Nanobody mutations against a cupredoxin-like protein from Alicyclobacillus

The target was a cupredoxin-like domain-containing protein from Alicyclobacillus: MPRWMAAAAVCLVCVFPANAEAAARTVEIQATDQGFVPANVIAMVDQPIHLHVVNKGTRVHQFSIPFYRIFSRNLGPGEVTDIEFAPWTQGRYEMASDPGGNMSPEFRGWFIVTDQK

The starting nanobody, numbered sequentially along its chain, was: QVQLVESGGGLVRPGGSLRLSCAASGSTFGINIMGWYRQAPGKQRELVARIKNDGSIKYADSVKGRFTISRDNAKNAVYLQMNSLKPEDTAVYYCNARSFSPGHKFYWGQGTQVTVSS

The two are predicted to dock like this:
């Protein structure tokens, strides 16, 4: 009874999540206490994108793109949110952190959607 | 909350035709856009065609003139007629639905293989 045979049973979980064969390219976004890093994200119309947002700050932050009706929960330090979608309208759209939900974001960035590579 | 069920994939010779079907079920009220994406091994998933509730349609340049998307809003179903198939059309085809209410939701089917082989 090899030890690697027992590890194979654990790999059952790895197969399901890992077989998201690049449905979308991943963009890492850090919410810091001073703003988003990167502050500008470029996407293509109708191309799936995966936003991996992590709070690297010491305060509560949030991630939103209001035009696309994307609003994350509040993120405590070290917390993450994952968002997958495909934008359908080219343009320049605000990304924001508004943990108070009062339409007074603490900082902004830009989500830029092009229709050319 | 929304389930997409695809059918119609298969093996076909170059120049042949296939018709893909996809039906949405579950909480379908807010679905505004349905469409088809495809993914070949080692490539990113790319748009093939999509249709909005208002009937507006977009095709990828590589399929324009050969593929036709249509929608039955009453059934929340979308169809892709694929004519004049080429080996480069070989991919897994995924049905996609985008719902704006409540909030933004983005749904995939499980995929159906289309293989165009001489």
């Amino acid at each position: 009874m090899p030890r690697w045979m027992a590890a194979a049973a654990v790999c059952l979980v790895c197969v399901f999540p890992a077989n998201a064969e690049a449905a979308a390219r991943t963009v890492e976004i850090q919410a810091t206490d001073q703003g988003f890093v990167p502050a500008n994200v470029i996407a293509m119309v109708d191309q799936p994108i995966h936003l991996h947002v992590v709070n690297k700050g010491t305060r509560v932050h949030q991630f939103s793109i209001p035009f696309y009706r994307i609003f994350s929960r509040n993120l405590g330090p070290g917390e993450v949110t994952d968002i997958e979608f495909a934008p359908w309208t080219q343009g320049r759209y605000e990304m924001a952190s508004d943990p108070g939900g009062n339409m007074s974001p603490e900082f902004r960035g830009w989500f830029i959607v092009t229709d050319q590579k | 909350q929304v389930q997409l069920v695809e059918s119609g994939g298969g093996l076909v010779r170059p120049g042949g035709s296939l018709r893909l079907s996809c039906a949405a079920s579950g909480s379908t009220f807010g679905i505004n856009i349905m469409g088809w994406y495809r993914q070949a091994p080692g490539k990113q998933r790319e748009l093939v065609a999509r249709i909005k509730n208002d009937g507006s349609i977009k095709y990828a340049d590589s399929v324009k003139g050969r593929f036709t998307i249509s929608r039955d809003n009453a059934k929340n179903a979308v169809y892709l007629q694929m004519n004049s198939l080429k080996p480069e059309d070989t991919a897994v085809y995924y049905c996609n639905a985008r719902s704006f209410s409540p909030g933004h939701k983005f749904y995939w089917g499980q995929g159906t293989q289309v293989t165009v082989s001489s």

All structures and outcomes were computed rather than measured, with each effect judged by comparing predicted interfaces.

Trial 1. Arg50His weakened predicted binding relative to the starting nanobody, the first parent sequence. Arg50, in CDR2, had formed a salt bridge with Asp46 in a target loop. Histidine is shorter and mostly neutral, so it probably served that carboxylate poorly, and the variant could not be placed reliably on the target.

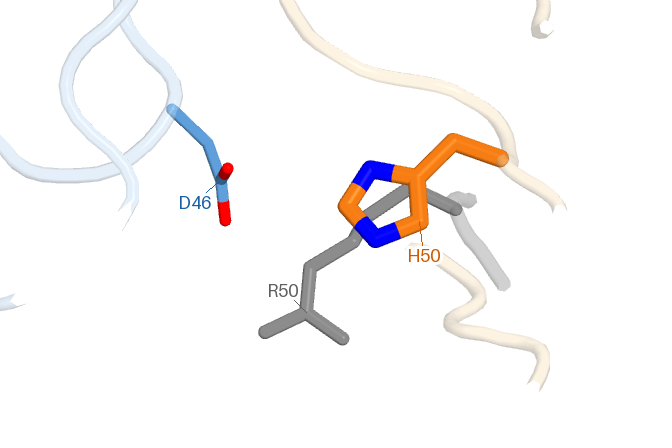
Arg50His is shown with target Asp46, with the old side chain in gray, the new one in orange and target residues in blue. Only one of the repeated predictions is pictured each time, with dashes for its possible hydrogen bonds; the discussion ignores those that don't recur across predictions.

Trial 2. With Lys58Tyr, predicted binding was much weaker. This CDR2 lysine had also paired with target Asp46. Tyrosine can donate a hydrogen bond but has no positive charge, a likely reason why no convincing complex emerged.

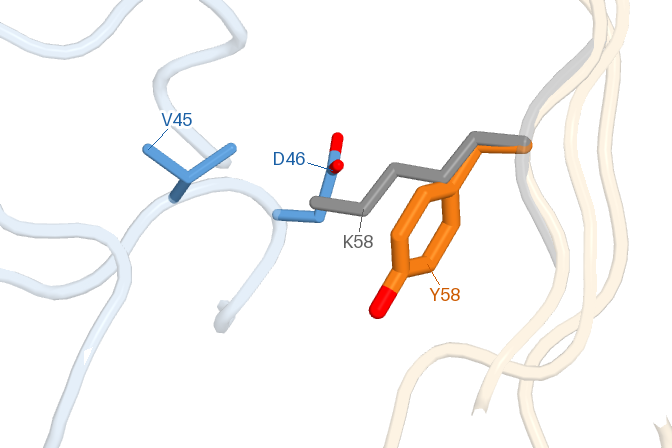
Lys58Tyr is laid onto the parent's pose beside target Val45 and Asp46.

Trial 3. Arg50Gln gave weaker predicted binding. Glutamine kept a polar, hydrogen-bonding tip but could not reproduce the salt bridge to target Asp46, and the binding mode became uncertain. Polarity alone seemed insufficient here.

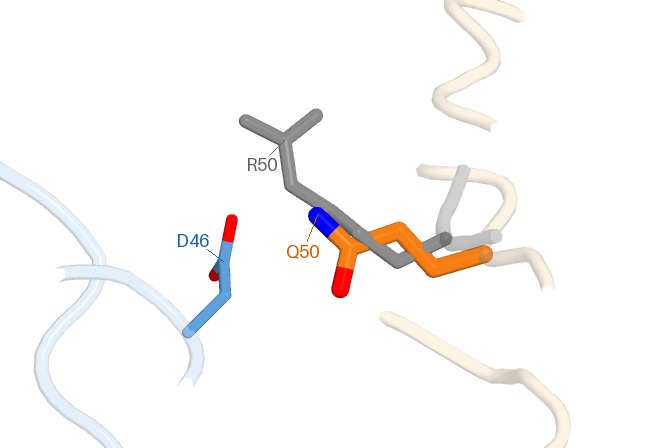
Arg50Gln is shown with target Asp46.

Trial 4. Arg50Tyr + Phe106Lys made predicted binding much weaker. The pair removed the arginine's salt bridge to target Asp46 and put a charge in CDR3 where Phe106 had lain against target Glu84, Phe85 and Ala86, at the end of a strand. No dependable pose remained, and either mutation could have been responsible.

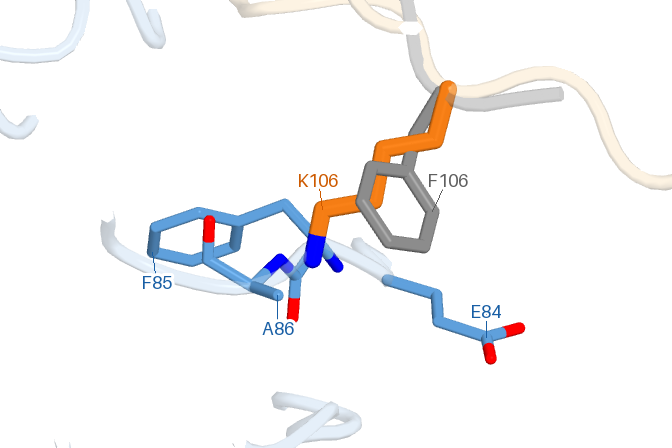
Phe106Lys is laid onto the parent's pose with target Glu84, Phe85 and Ala86.

Trial 5. Gly103Ala strengthened predicted binding and was carried into the parent sequence. Both glycine and alanine at this CDR3 position only grazed target Arg69. Next door, however, binder His104 gained a backbone-to-backbone hydrogen bond with Arg69, while framework Arg45 lost its backbone hydrogen bond to target Gln47. Alanine restricts the backbone more than glycine does, so it may have steadied the loop in a useful shape.

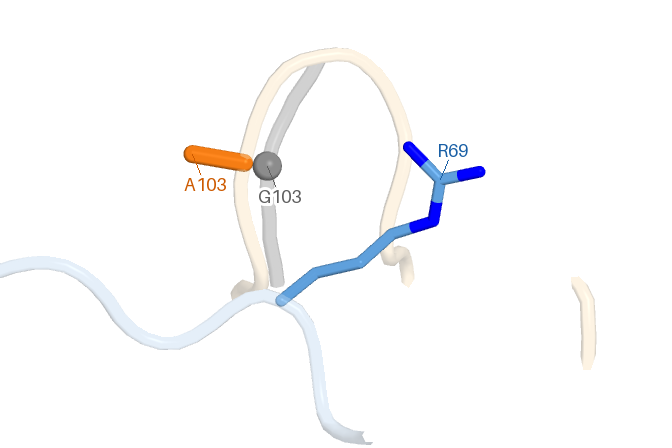
Gly103Ala is shown with target Arg69.

Trial 6. Arg50His, now on the Ala103 parent sequence, left predicted binding much weaker. Arg50 had still been paired with target Asp46, and without it the nanobody again had no well-defined placement. The CDR3 change evidently did not compensate.

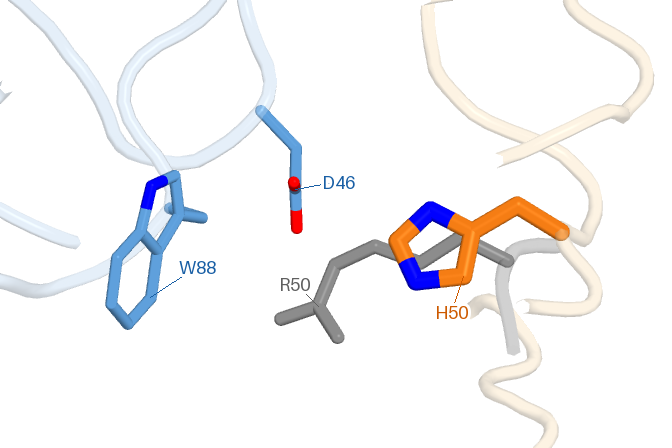
Arg50His is shown with target Asp46 and Trp88.

Trial 7. Predicted binding was also much weaker for Lys58Tyr on this background. In the parent sequence, Lys58 now reached target Asp115 as well as Asp46. A neutral ring was presumably a poor substitute between these carboxylates, and the modelled complex was unreliable.

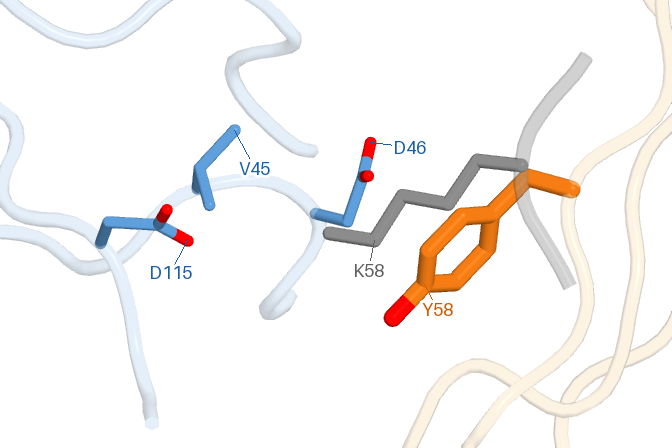
Lys58Tyr is shown with target Val45, Asp46 and Asp115.

Trial 8. Arg50Lys greatly weakened predicted binding. Lysine preserved the charge that had faced target Asp46, yet gave no trustworthy pose. This suggested that arginine's longer reach or its flat guanidinium group, which donates hydrogen bonds in several directions, mattered beyond charge alone.

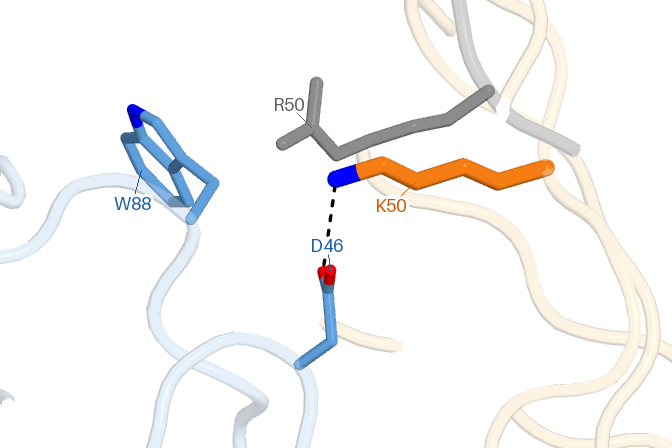
Arg50Lys is shown with target Asp46 and Trp88.

Trial 9. Phe100Tyr + Phe106Met produced stronger predicted binding, and both CDR3 mutations joined the parent sequence. Tyr100 rested on target Trp88 as phenylalanine had, and Met106 kept the packing against target Glu84, Phe85 and Ala86. Framework Trp108 lost its hydrogen bond to Glu84. Flexible methionine may have fitted the surface better, or the tyrosine hydroxyl may have suited a partly exposed site, but the contacts did not explain the gain, and neither mutation was tested alone.

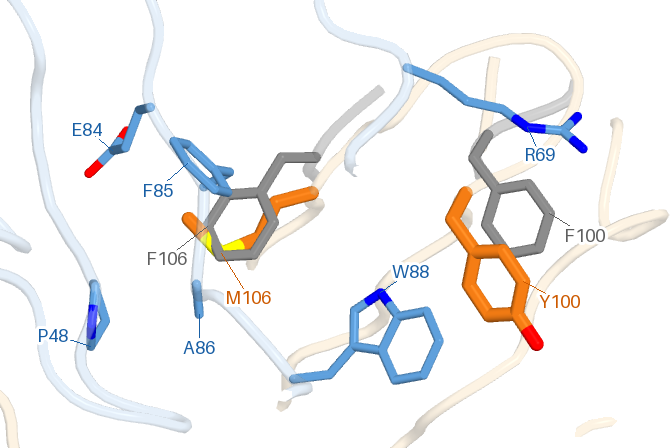
Phe100Tyr + Phe106Met is shown with target Pro48, Arg69, Glu84, Phe85, Ala86 and Trp88.

Trial 10. Tyr100Lys led to weaker predicted binding. Lysine still packed on target Trp88 and even added a backbone hydrogen bond to target Arg69. Its slender chain probably covered the indole less well than an aromatic ring, and a positive charge near Arg69 may have cost something too.

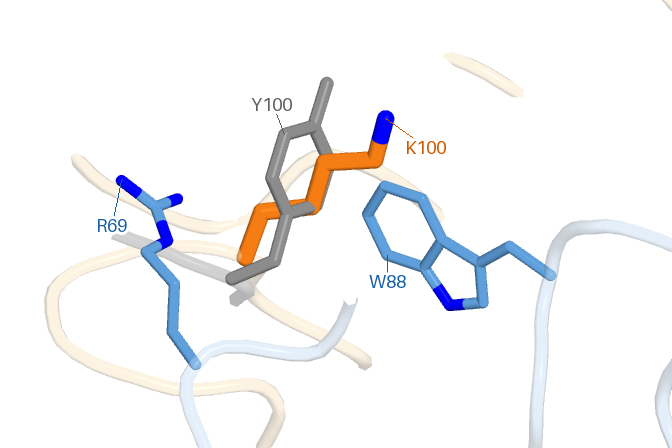
Tyr100Lys is shown with target Arg69 and Trp88.

Trial 11. Arg98Trp + Pro102Glu left predicted binding essentially unchanged, and the parent sequence stayed as it was. In CDR3, Arg98 had made a salt bridge to target Asp46 and both packed on Ala86 and hydrogen-bonded to its backbone. Trp98 instead lay against target Phe85, Ala86 and Trp88, while Glu102 lost the proline's faint contact with target Arg69. The nanobody also shifted. Its Lys58 gained packing on target Asp46, its Met106 on Pro48, and its His104 formed a backbone hydrogen bond with Glu84. In exchange, binder Ile33 and Tyr37 stopped packing on Trp88 and Asp46, respectively, and binder Gln39 lost its hydrogen bond to the Ala22 backbone. The gains and losses apparently balanced.

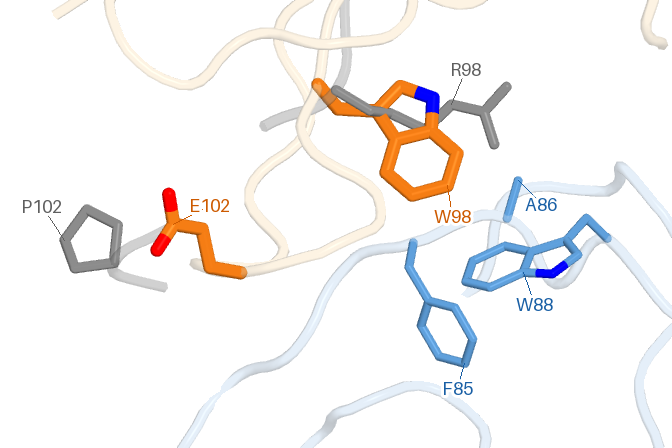
Arg98Trp + Pro102Glu is shown with target Phe85, Ala86 and Trp88, with the old binder laid onto the new pose.

Trial 12. For Ala103Asn + Met106Gln, predicted binding was much weaker. Ala103 had only brushed target Arg69, whereas Met106 had packed along target Glu84 to Ala86. Glutamine is close to methionine in size, but its amide is costly to bury. That could explain the lack of a credible pose, though an effect of Asn103 on the loop could not be excluded.

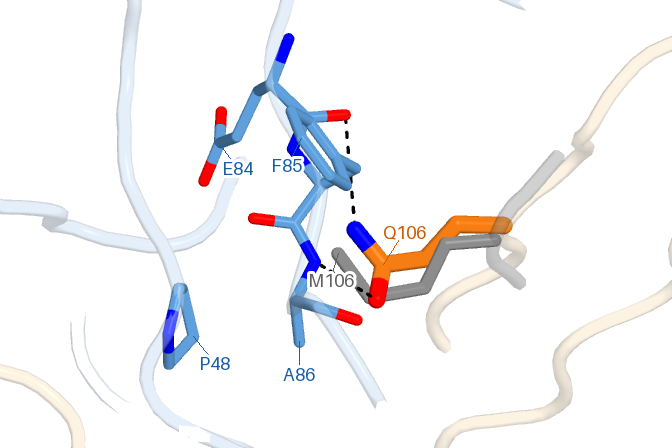
Met106Gln is shown with target Pro48, Glu84, Phe85 and Ala86.

Trial 13. Met106Glu on its own sharply weakened predicted binding. A carboxylate replaced the nonpolar side chain that had covered target Glu84, Phe85 and Ala86, and the nanobody's position became doubtful. Burying a charge, particularly beside the like charge of Glu84, was the probable penalty.

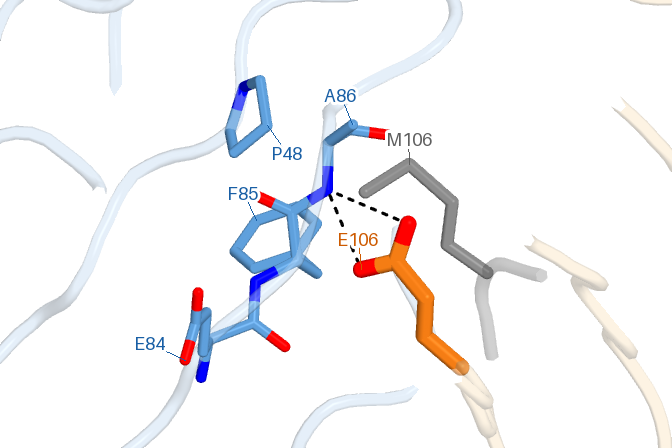
Met106Glu is shown with target Pro48, Glu84, Phe85 and Ala86.

Trial 14. Lys58Asn + Ala103Arg resulted in much weaker predicted binding. Asparagine could not replace the lysine's salt bridges to target Asp46 and Asp115, and arginine brought bulk and positive charge to a position next to target Arg69. Both were plausible liabilities, and with no reliable structure their effects could not be separated.

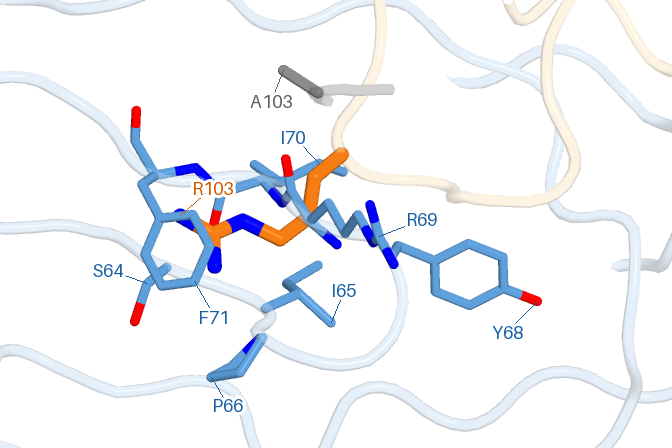
Ala103Arg is laid onto the parent's pose with target Ser64, Ile65, Pro66, Tyr68, Arg69, Ile70 and Phe71.

Trial 15. Lys58Val likewise made predicted binding much weaker. Short, nonpolar valine offered nothing to target Asp46 or Asp115, and no clear binding mode was found. With both a large and a small neutral replacement faring badly, the lysine's charge looked like the important feature.

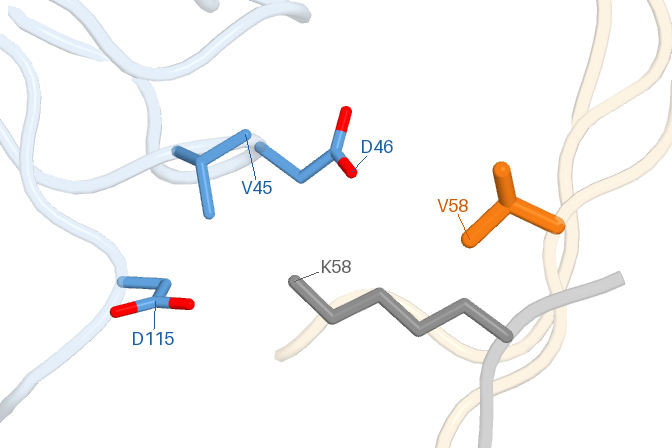
Lys58Val is shown with target Val45, Asp46 and Asp115.

Trial 16. Ile33Leu + Tyr100Ser yielded far weaker predicted binding. Ile33, in CDR1, and Tyr100 had both packed on target Trp88, and neither replacement held a stable contact with the target. Binder Lys58 also lost its salt bridge to target Asp115, and binder Arg98 its packing on Ala86. Uncovering Trp88 may have loosened the wider interface, though the share due to each mutation was unknown.

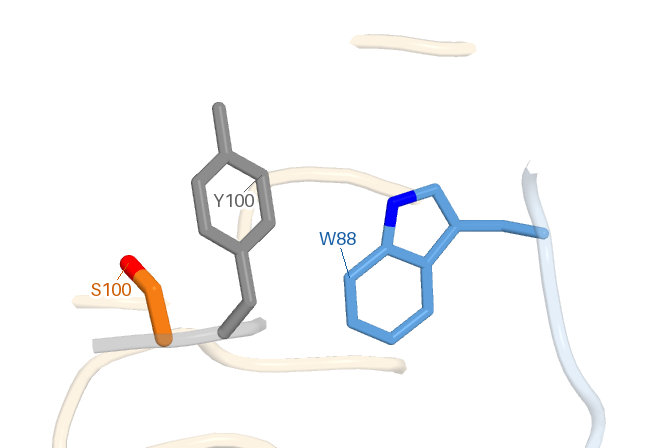
Tyr100Ser is shown with target Trp88.

Trial 17. Ile33Val was enough to make predicted binding much weaker. Valine is also branched and hydrophobic, but being one carbon shorter it no longer kept in touch with target Trp88. This contact seemed to depend on isoleucine's exact reach and shape.

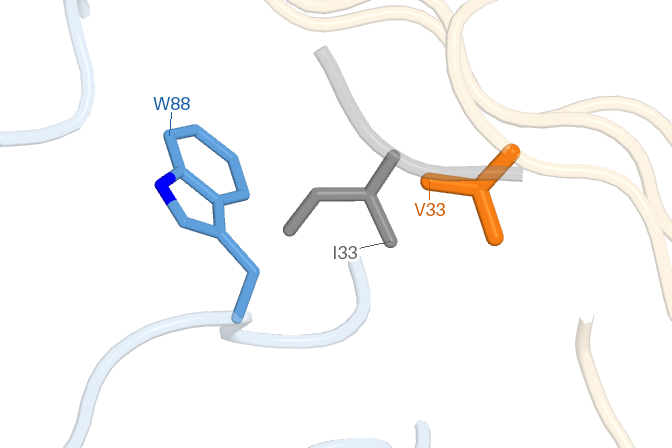
Ile33Val is shown with target Trp88.

Trial 18. Asn32Phe gave stronger predicted binding and entered the parent sequence. Neither side chain at this CDR1 position touched the target consistently, so the contacts did not account for the result. An indirect effect on the loop carrying Ile33 was possible, but unproven.

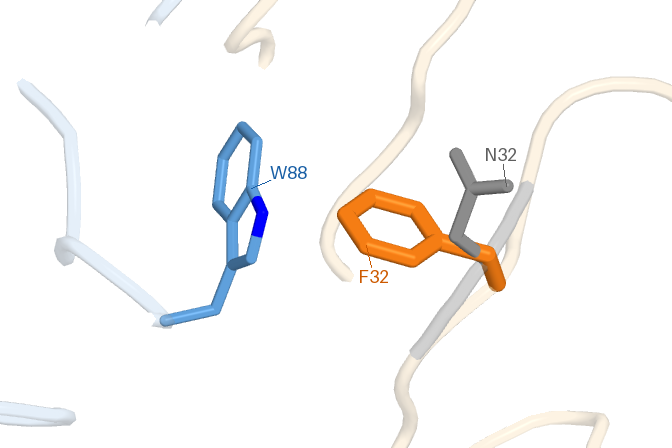
Asn32Phe is shown with target Trp88.

Trial 19. Arg50His on the Phe32 parent sequence weakened predicted binding, and was not kept. Here Arg50 only skimmed target Asp46, as did the histidine. Framework Gly42 gained a backbone hydrogen bond to target Glu21, but binder Lys58 lost its salt bridge to target Asp115. Arginine may therefore have helped to organize the surrounding charged contacts even without a salt bridge of its own.

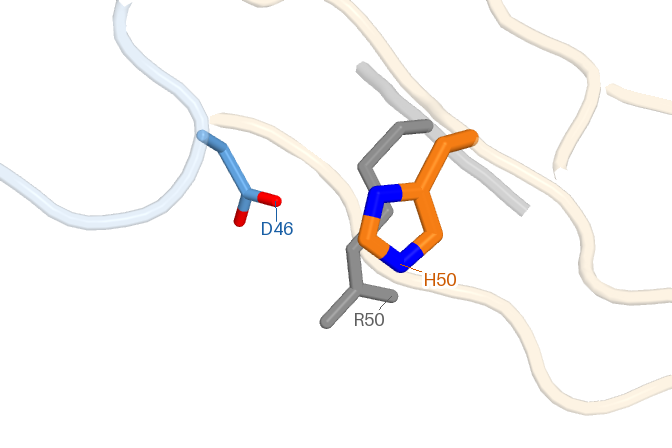
Arg50His is shown with target Asp46.

The best design carried Asn32Phe + Phe100Tyr + Gly103Ala + Phe106Met. Its predicted binding was much stronger than that of the starting nanobody, although the modelled interface was only moderately certain. Its sequence was: QVQLVESGGGLVRPGGSLRLSCAASGSTFGIFIMGWYRQAPGKQRELVARIKNDGSIKYADSVKGRFTISRDNAKNAVYLQMNSLKPEDTAVYYCNARSYSPAHKMYWGQGTQVTVSS

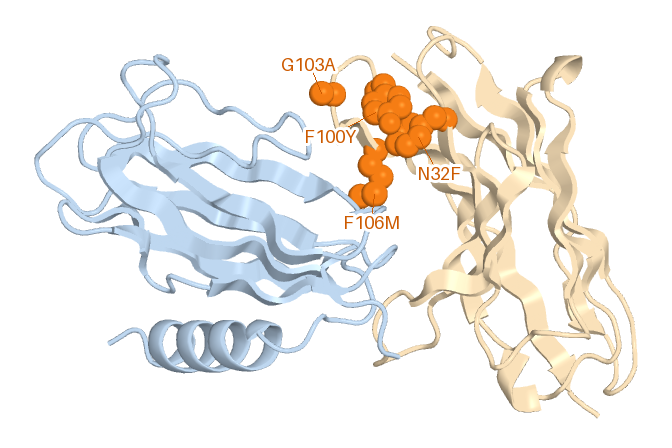
The whole final complex is shown with the target in pale blue, the binder in pale orange and the side chains that differ from the start as orange spheres.

Against this target, the predictions favored positive side chains around the acidic Asp46 and Asp115: lysine at binder position 58, and specifically arginine at 50, despite its slight direct contact in the final model. Binder Arg98 also paired with Asp46, though a variant carrying Trp98 and Glu102 did about as well in a shifted pose. Target Trp88 was best served by isoleucine at binder position 33 and an aromatic ring at 100, and the target's Glu84 to Ala86 stretch by a nonpolar side chain such as methionine at 106. Alanine at 103 and phenylalanine at 32 were favored too, probably for indirect reasons.

The rest of the final interface was not tested by mutation. Binder His104 packed on target Ile70 and Ile83, while framework Tyr37, Gln39, Arg45, Leu47 and Trp108 met the target segments from Ala20 to Ala23 and Asp46 to Pro48. The predictions argued against removing the charge at binder position 58, replacing Arg50, shortening Ile33, giving up the ring at 100, or putting an acidic, and possibly any polar, side chain at 106.